# Editing a nanobody against a Robiginitomaculaceae response regulator domain

The starting design was a 119-residue nanobody (VHH) with no confidently predicted position on its target, a response regulatory domain-containing protein from Robiginitomaculaceae. All structures here were computed, and outcomes reflect predicted interface quality rather than measured affinity.

Target sequence: MRRFLLVDDDEHEFMFVKFLLKDRYKNDFTLTYAQNIEEAQTHLAKEGVDVILLDDRLSRGLTSADSIPQLQKAAFNVPIIVISKDIDAKHLKDRRRLGITKVVDKFKLRDELANGLLD

Starting nanobody: QVQLAETGGGLVQPGGARTLSCAASESISRFFRMGWYRQAPGKPRELVAEINSGGRENYGDSLKGRFTISRDNAANTVNLQMNNLAPEDTALYYCNAVRLYDYSASEYWGQGTQVTVSS

Co-folded model of the target and the binder:
């Protein structure tokens, strides 16, 4: 029913997100995984996505400030939630300019989901 | 290093019952979730049943409520009771376990046990 795309270059973080979503939503969701921007754009071009979950830092020193403009070329107004271990990072201070729906502390993601983050 | 061992597979007549058991090399209380998946030839692997550390159960939609998952802490096993078996239940049944850390996860699989429902 709800269609999520995770962009995260660490498969262990992907597994963490996957298992939390399965625990909360059981079988009533889909999660597509992209390890990089190119994979994410490919998925966005082929299928509808309701929410993008974006790890703030990807390979080659990319931050969400670099990643979001590239995703928006394919996203067509899809909400973007940034998952970060440093929510006070300088590039995250101007969330509206970046087009970020919300920034979530990676270490509090379990609690945020329990409180309805993605409902 | 976690090891999972399935037992209980084999040949069964239509309408029959069978219990699969999964023994773990560590205490099953250390896993976020344990469960059973199955895969028939030419079909994708699908969830059969899962049980989390708090005892909450979740079942695959295709099972019509015929299967029951349970945890036996004394035996350190997770068991799958299967009733009213039909030829479409023929598959390789895999035990699965998930362990969560701060912001990562590990997933473990058994080698699988074959259940064959003869005509």
């Amino acid at each position: 029913m709800r269609r999520f795309l995770l962009v995260d270059d660490d498969e262990h973080e992907f597994m963490f997100v996957k298992f939390l979503l399965k625990d909360r939503y059981k079988n009533d969701f889909t999660l597509t995984y992209a390890q990089n921007i190119e994979e994410a754009q490919t998925h966005l071009a082929k299928e509808g996505v309701d929410v993008i979950l974006l790890d703030d830092r990807l390979s080659r020193g990319l931050t969400s400030a670099d990643s979001i403009p590239q995703l928006q070329k394919a996203a067509f107004n899809v909400p973007i939630i940034v998952i970060s271990k440093d929510i006070d990072a300088k590039h995250l201070k101007d969330r509206r300019r970046l087009g970020i729906t919300k920034v979530v502390d990676k270490f509090k993601l379990r609690d945020e989901l329990a409180n309805g983050l993605l409902d | 290093q976690v090891q999972l061992a399935e037992t209980g597979g084999g040949l069964v007549q239509p309408g029959g019952a069978r219990t699969l058991s999964c023994a773990a090399s560590e205490s099953i209380s250390r896993f976020f979730r344990m469960g059973w998946y199955r895969q028939a030839p030419g079909k994708p692997r699908e969830l059969v049943a899962e049980i989390n550390s708090g005892g909450r159960e979740n079942y695959g939609d295709s099972l019509k409520g015929r299967f029951t998952i349970s945890r036996d802490n004394a035996a350190n096993t997770v068991n799958l009771q299967m009733n009213n078996l039909a030829p479409e239940d023929t598959a390789l049944y895999y035990c699965n376990a998930v362990r969560l850390y701060d912001y990562s996860a590990s997933e473990y699989w058994g080698q699988g046990t074959q259940v064959t429902v003869s005509s």

Residues are numbered sequentially along each chain, not by an antibody scheme, and belong to the nanobody unless marked as the target's. Each variant was made from, and compared with, the incumbent, the best design up to then.

## 1. E107→D

This edit shortened an acidic CDR3 side chain whose contacts were unknown. The variant scored below the starting design and was dropped. It too lacked a reliable pose, leaving no structural explanation.

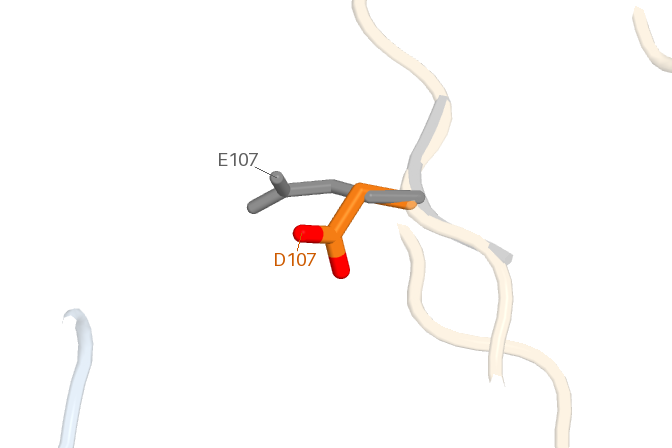
E107→D on superposed designs, with the old side chain gray and the new one orange; target residues, blue in close-ups, are too distant to appear here. The close-ups each come from a single predicted structure, whose polar contacts are dashed; the text counts only contacts that most of the models share.

## 2. L100→I

L100 in CDR3, also without assignable contacts, became its β-branched isomer. Predicted affinity decreased, and leucine stayed. The placement remained too uncertain to show why.

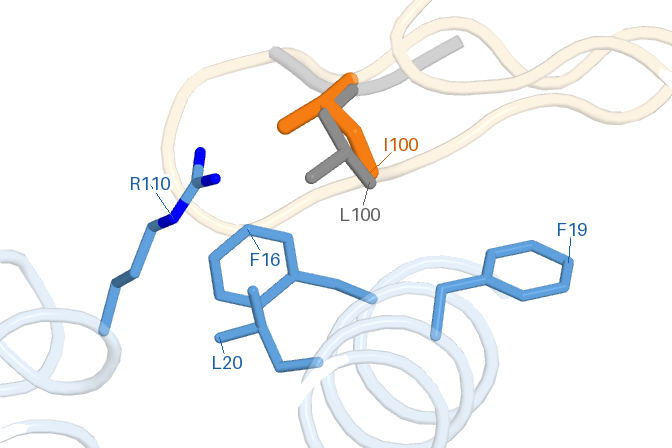
L100→I with target F16, F19, L20 and R110.

## 3. A105→L and S106→T

Two small CDR3 neighbors, neither with known partners, were enlarged together. The pair was predicted to impair binding and was discarded. No dependable pose emerged, and neither edit could be blamed individually.

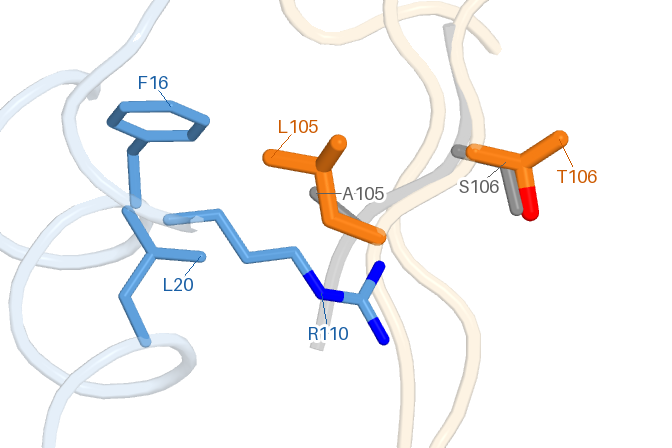
A105→L and S106→T on superposed designs, with target F16, L20 and R110.

## 4. N52→Y

In CDR2, a small amide with no established contacts gave way to an aromatic ring. Predicted binding was weaker, so N52 remained. With the nanobody still unplaced, the cause was unclear.

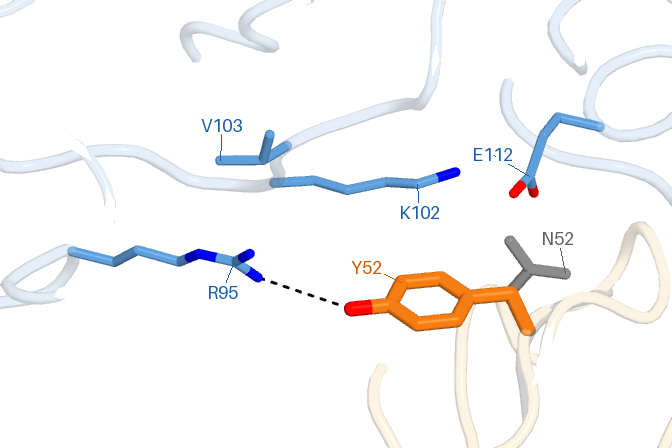
N52→Y on superposed designs, with target R95, K102, V103 and E112.

## 5. S53→D

This edit put a negative charge on CDR2's S53, whose surroundings were likewise undefined. The variant scored far above the starting design and became the incumbent. A confident pose appeared, with D53 forming a salt bridge to R110 on a target helix. That charge pairing plausibly helped settle the nanobody in one orientation.

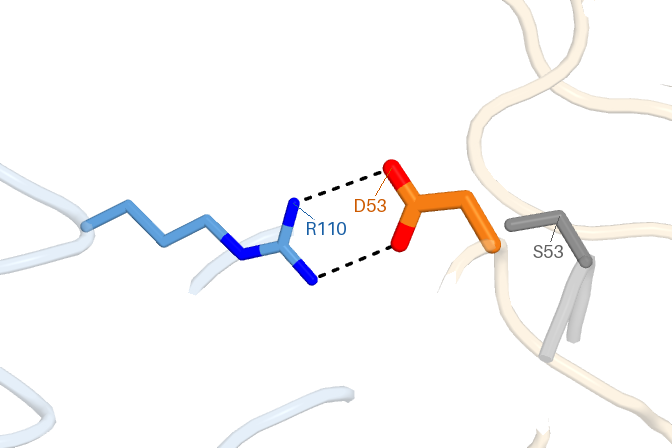
S53→D with target R110.

## 6. E107→S

E107, now seen resting against target F19, was cut back to serine. Predicted affinity decreased sharply, the pose became unreliable, and the edit was rejected. Glutamate's methylene groups can lie against an aromatic ring, so its reach may have mattered. That would also fit the earlier result with aspartate, which kept the charge but was shorter.

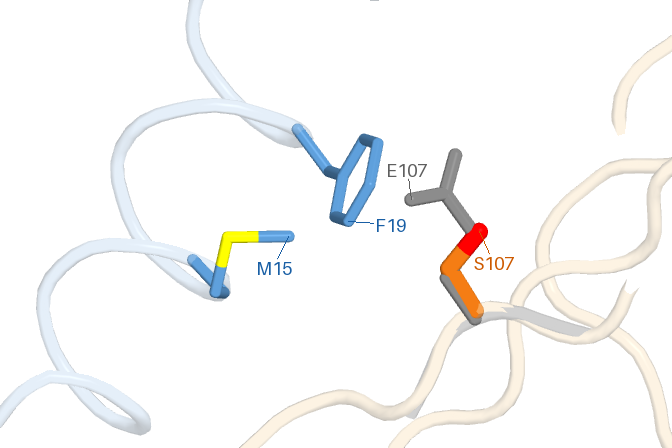
E107→S on superposed designs, with target M15 and F19.

## 7. Y103→V

Y103 in CDR3 lay against target E13, K85, K106 and F107 before being changed to valine. The edit was predicted to improve binding and was carried forward. V103 kept all those partners except target E13. Elsewhere, backbone hydrogen bonds formed between E57 and target K26, and between A105 and target H12. The smaller side chain may have let the nanobody seat more closely.

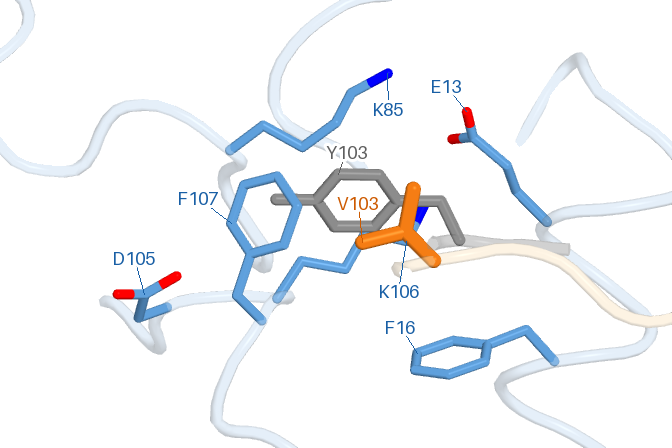
Y103→V with target E13, F16, K85, D105, K106 and F107.

## 8. R33→K and D102→S

R33 in CDR1 only grazed target F19, while D102 in CDR3 leaned on target F107. With lysine and serine in their places, predicted binding was essentially unchanged, and the incumbent stood. S102 still met target F107, and K33 sat near the like charge of target K22. The separate effects of the edits could not be resolved.

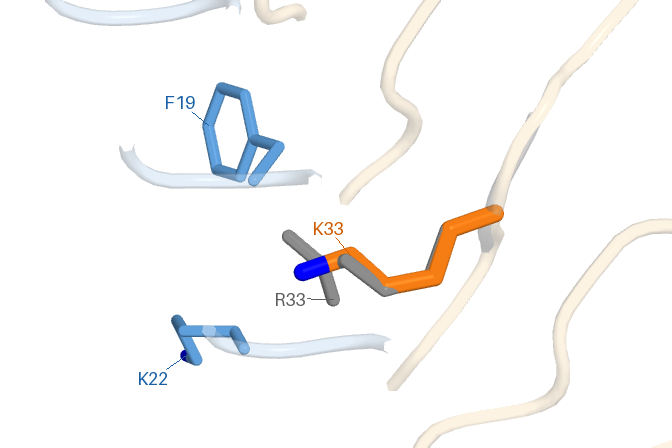
R33→K with target F19 and K22.

## 9. D102→M

D102, in contact with target F107, was replaced by a longer, nonpolar methionine. This variant scored below the incumbent and was set aside. M102 also touched target F107, but E57 lost its backbone hydrogen bond to target K26. The extra length may have shifted the nanobody, although the local contacts did not explain the decline.

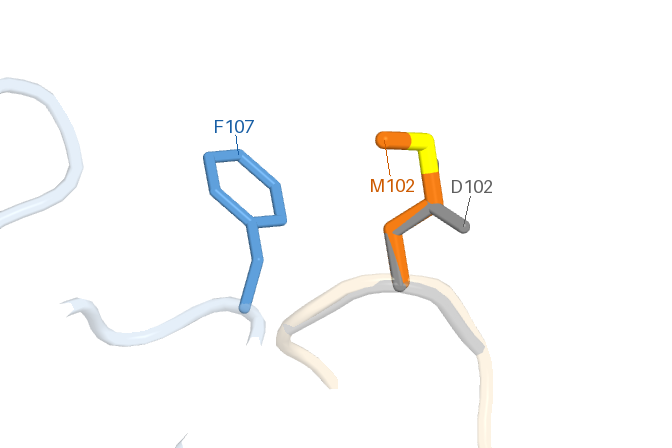
D102→M with target F107.

## 10. A105→S

A105 hydrogen-bonded through its backbone to target H12 and nestled among target M15, F16 and F19. The edit added a hydroxyl to its methyl group. Predicted binding was much weaker, and alanine was retained. No confident pose survived, perhaps because burying a polar group in this hydrophobic patch was costly.

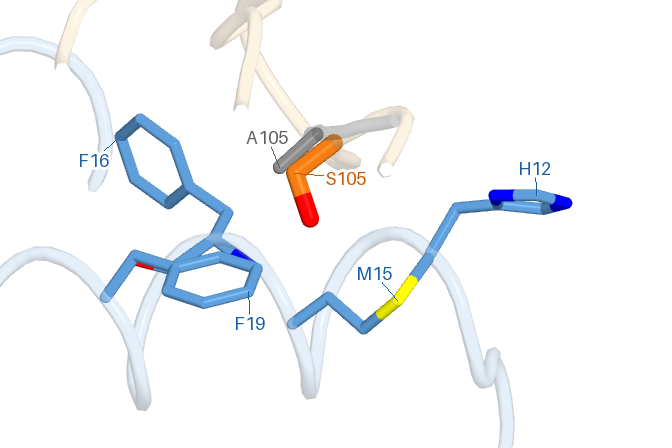
A105→S on superposed designs, with target H12, M15, F16 and F19.

## 11. S106→Y

S106 in CDR3, which just brushed target M15, became tyrosine. Predicted affinity increased, making this the new incumbent. Y106 packed against target H12, and V103 gained target F16, while the contacts of D102 with target F107 and V103 with target K85 receded. The ring probably helped by covering histidine surface that serine could not reach.

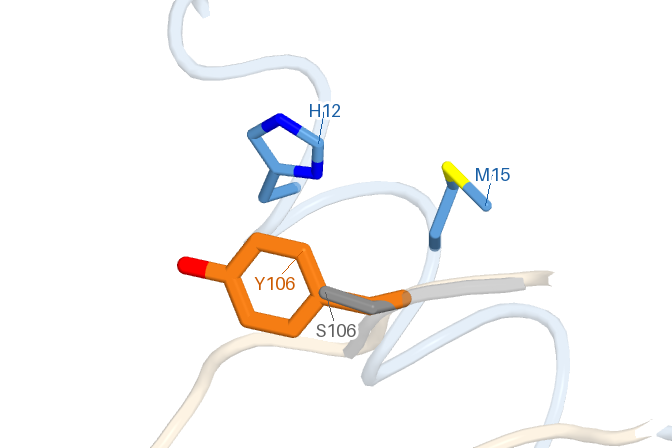
S106→Y with target H12 and M15.

## 12. G54→R

G54 in CDR2 had no persistent target contact and was exchanged for arginine. The variant scored level with the incumbent and was not adopted. R54 lay against target R110, bringing positive charges together. Added contact and repulsion may have roughly cancelled.

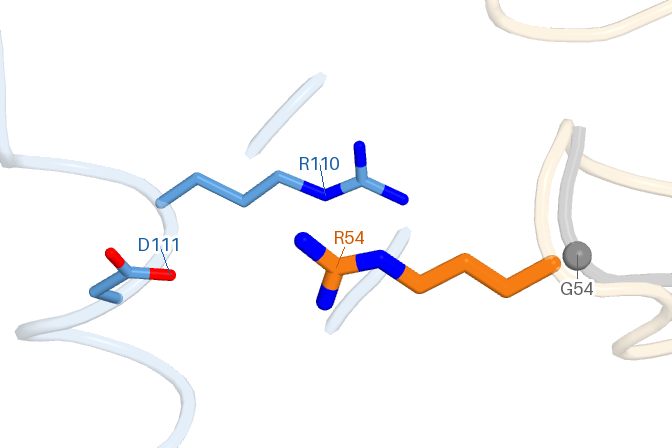
G54→R with target R110 and D111.

## 13. D102→G

By now D102 only skimmed target F16 and F107, and this edit removed its side chain. It was predicted to impair binding severely, so the incumbent remained. The model no longer placed the nanobody confidently. Such light contacts hardly explained the loss, but glycine's flexibility may have loosened CDR3.

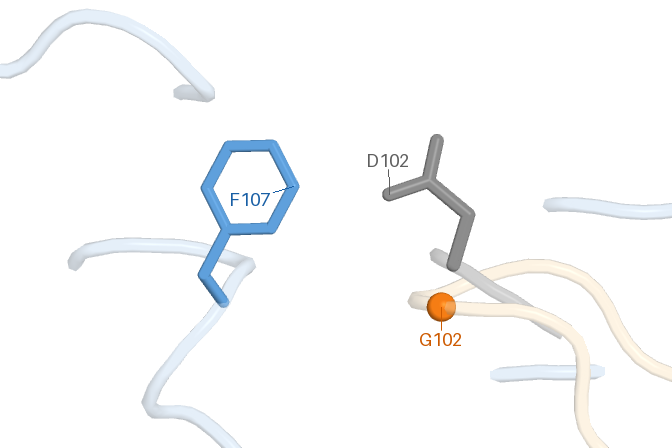
D102→G on superposed designs, with target F107.

## 14. R33→F and D102→G

The same glycine edit was combined with phenylalanine at position 33. In the incumbent, R33 made glancing contact with target F19, as D102 did with target F16 and F107. The variant scored above the incumbent, and both edits were kept.

F33 packed against target F19, K22 and D23, while G102 only grazed target F16. E50 gained a salt bridge to target K22, and N58 and the Y59 backbone gained hydrogen bonds to target N27. Since this variant differed from the previous one only at position 33, R33→F accounted for the recovery. The ring probably supplied enough packing to make glycine tolerable, while removing a positive charge near target K22. Whether G102 itself contributed was unknown.

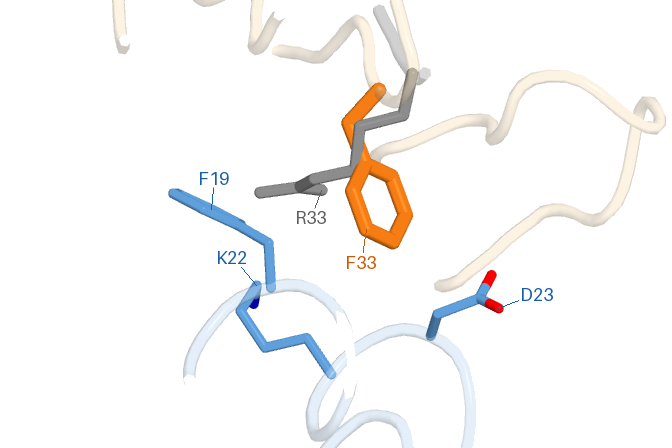
R33→F with target F19, K22 and D23.

## 15. V103→Y

V103, then touching target E13, F16, K106 and F107, was returned to tyrosine. Predicted affinity decreased, and valine stayed. Y103 reached target K85 and kept target K106 and F107, but gave up target E13 and F16. Valine had now been favored in two backgrounds, suggesting that a compact side chain fitted better.

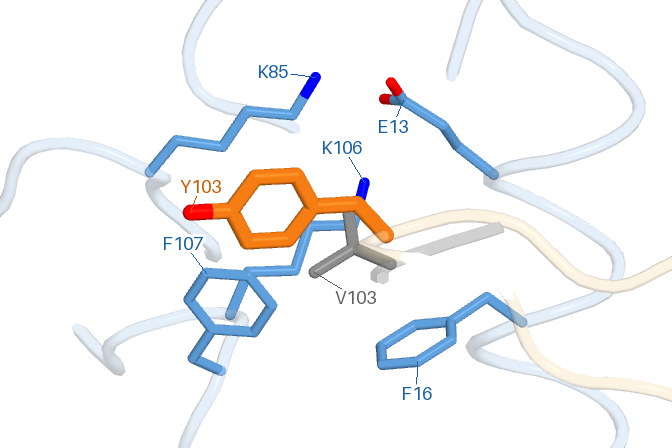
V103→Y with target E13, F16, K85, K106 and F107.

## 16. E57→D

E57 in CDR2, linked to target K26 by a backbone hydrogen bond, was shortened to aspartate. Predicted binding held steady, and the incumbent was kept. D57 preserved the bond, as would be expected if it depended little on side-chain length.

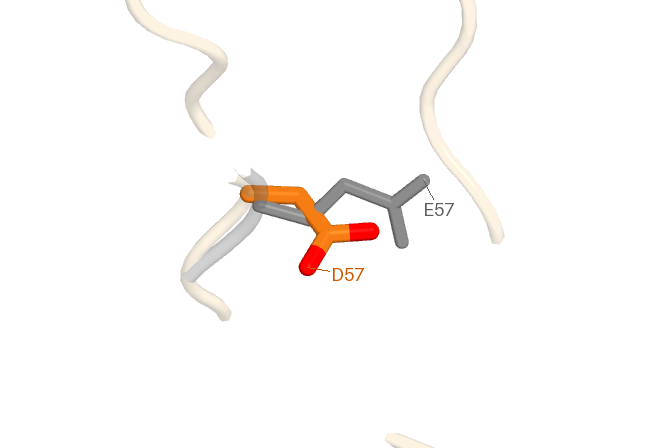
E57→D, with no target residue near enough to be drawn.

## 17. L100→M

L100, which rested on target F16, became the more flexible methionine. The variant scored about the same and was not taken forward. M100 touched target F16 and L20, and E50 added packing against target K22. The extra contact brought no clear benefit, so leucine apparently served this hydrophobic spot adequately.

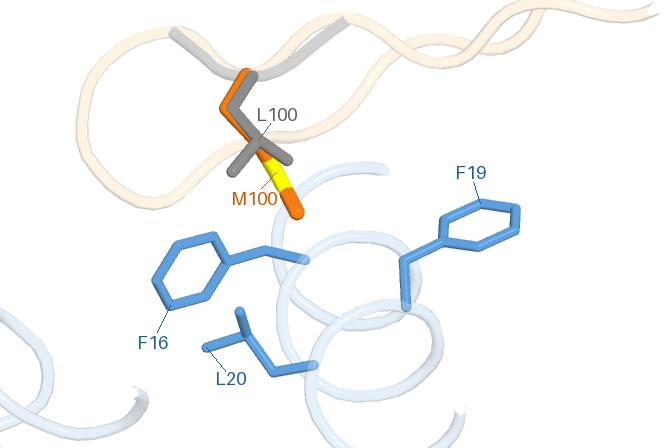
L100→M with target F16, F19 and L20.

## 18. D53→Q

D53, the salt-bridge partner of target R110, was changed to neutral glutamine. Predicted affinity hardly moved, and D53 stayed. Q53 made no lasting target contact, and E57 lost its backbone hydrogen bond to target K26. The interface had perhaps gained enough support elsewhere to spare the salt bridge.

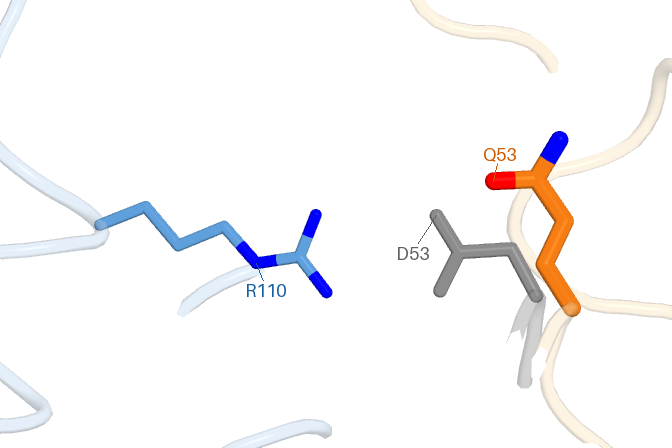
D53→Q with target R110.

## The resulting design

Variant 14 was the best overall, carrying R33→F, S53→D, D102→G, Y103→V and S106→Y. It scored far above the starting design and had a confidently predicted interface.

Final nanobody: QVQLAETGGGLVQPGGARTLSCAASESISRFFFMGWYRQAPGKPRELVAEINDGGRENYGDSLKGRFTISRDNAANTVNLQMNNLAPEDTALYYCNAVRLYGVSAYEYWGQGTQVTVSS

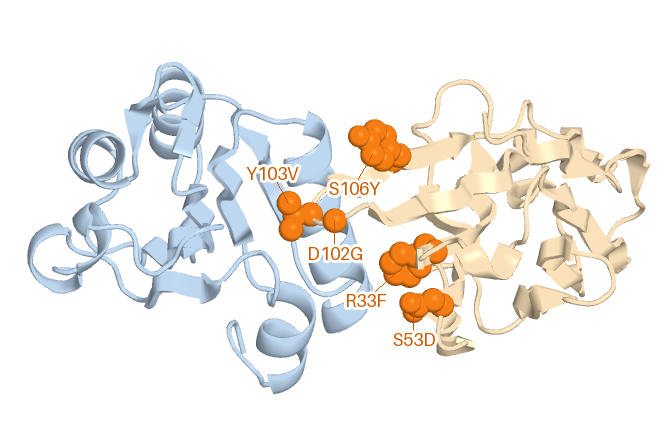
The final complex, with the target pale blue, the nanobody pale orange and side chains differing from the start as orange spheres.

## What this target wants from a binder

The predictions favored hydrophobic cover for the target's helical M15, F16, F19 and L20. Aromatic F32 and F33 in CDR1 met target F19, with V98 and L100 adding nonpolar contacts from CDR3. That loop did best with compact valine at 103, alanine at 105, tyrosine at 106 against target H12, and a long glutamate at 107 across target M15 and F19.

Polar partners completed the modelled interface: E50 with target K22, N52 with target D23, E57 with target K26, and N58, Y59 and framework D61 with target N27. An acid at 53 facing target R110 was strongly favored early, though replaceable by glutamine later.

The predictions argued against serine at 105, shorter residues at 107, tyrosine at 103 and methionine at 102, and against glycine at 102 without F33. Isoleucine at 100 and tyrosine at 52 were also disfavored, but were tried only before a pose emerged. Added contact beside a like charge, as with R54, brought no predicted gain.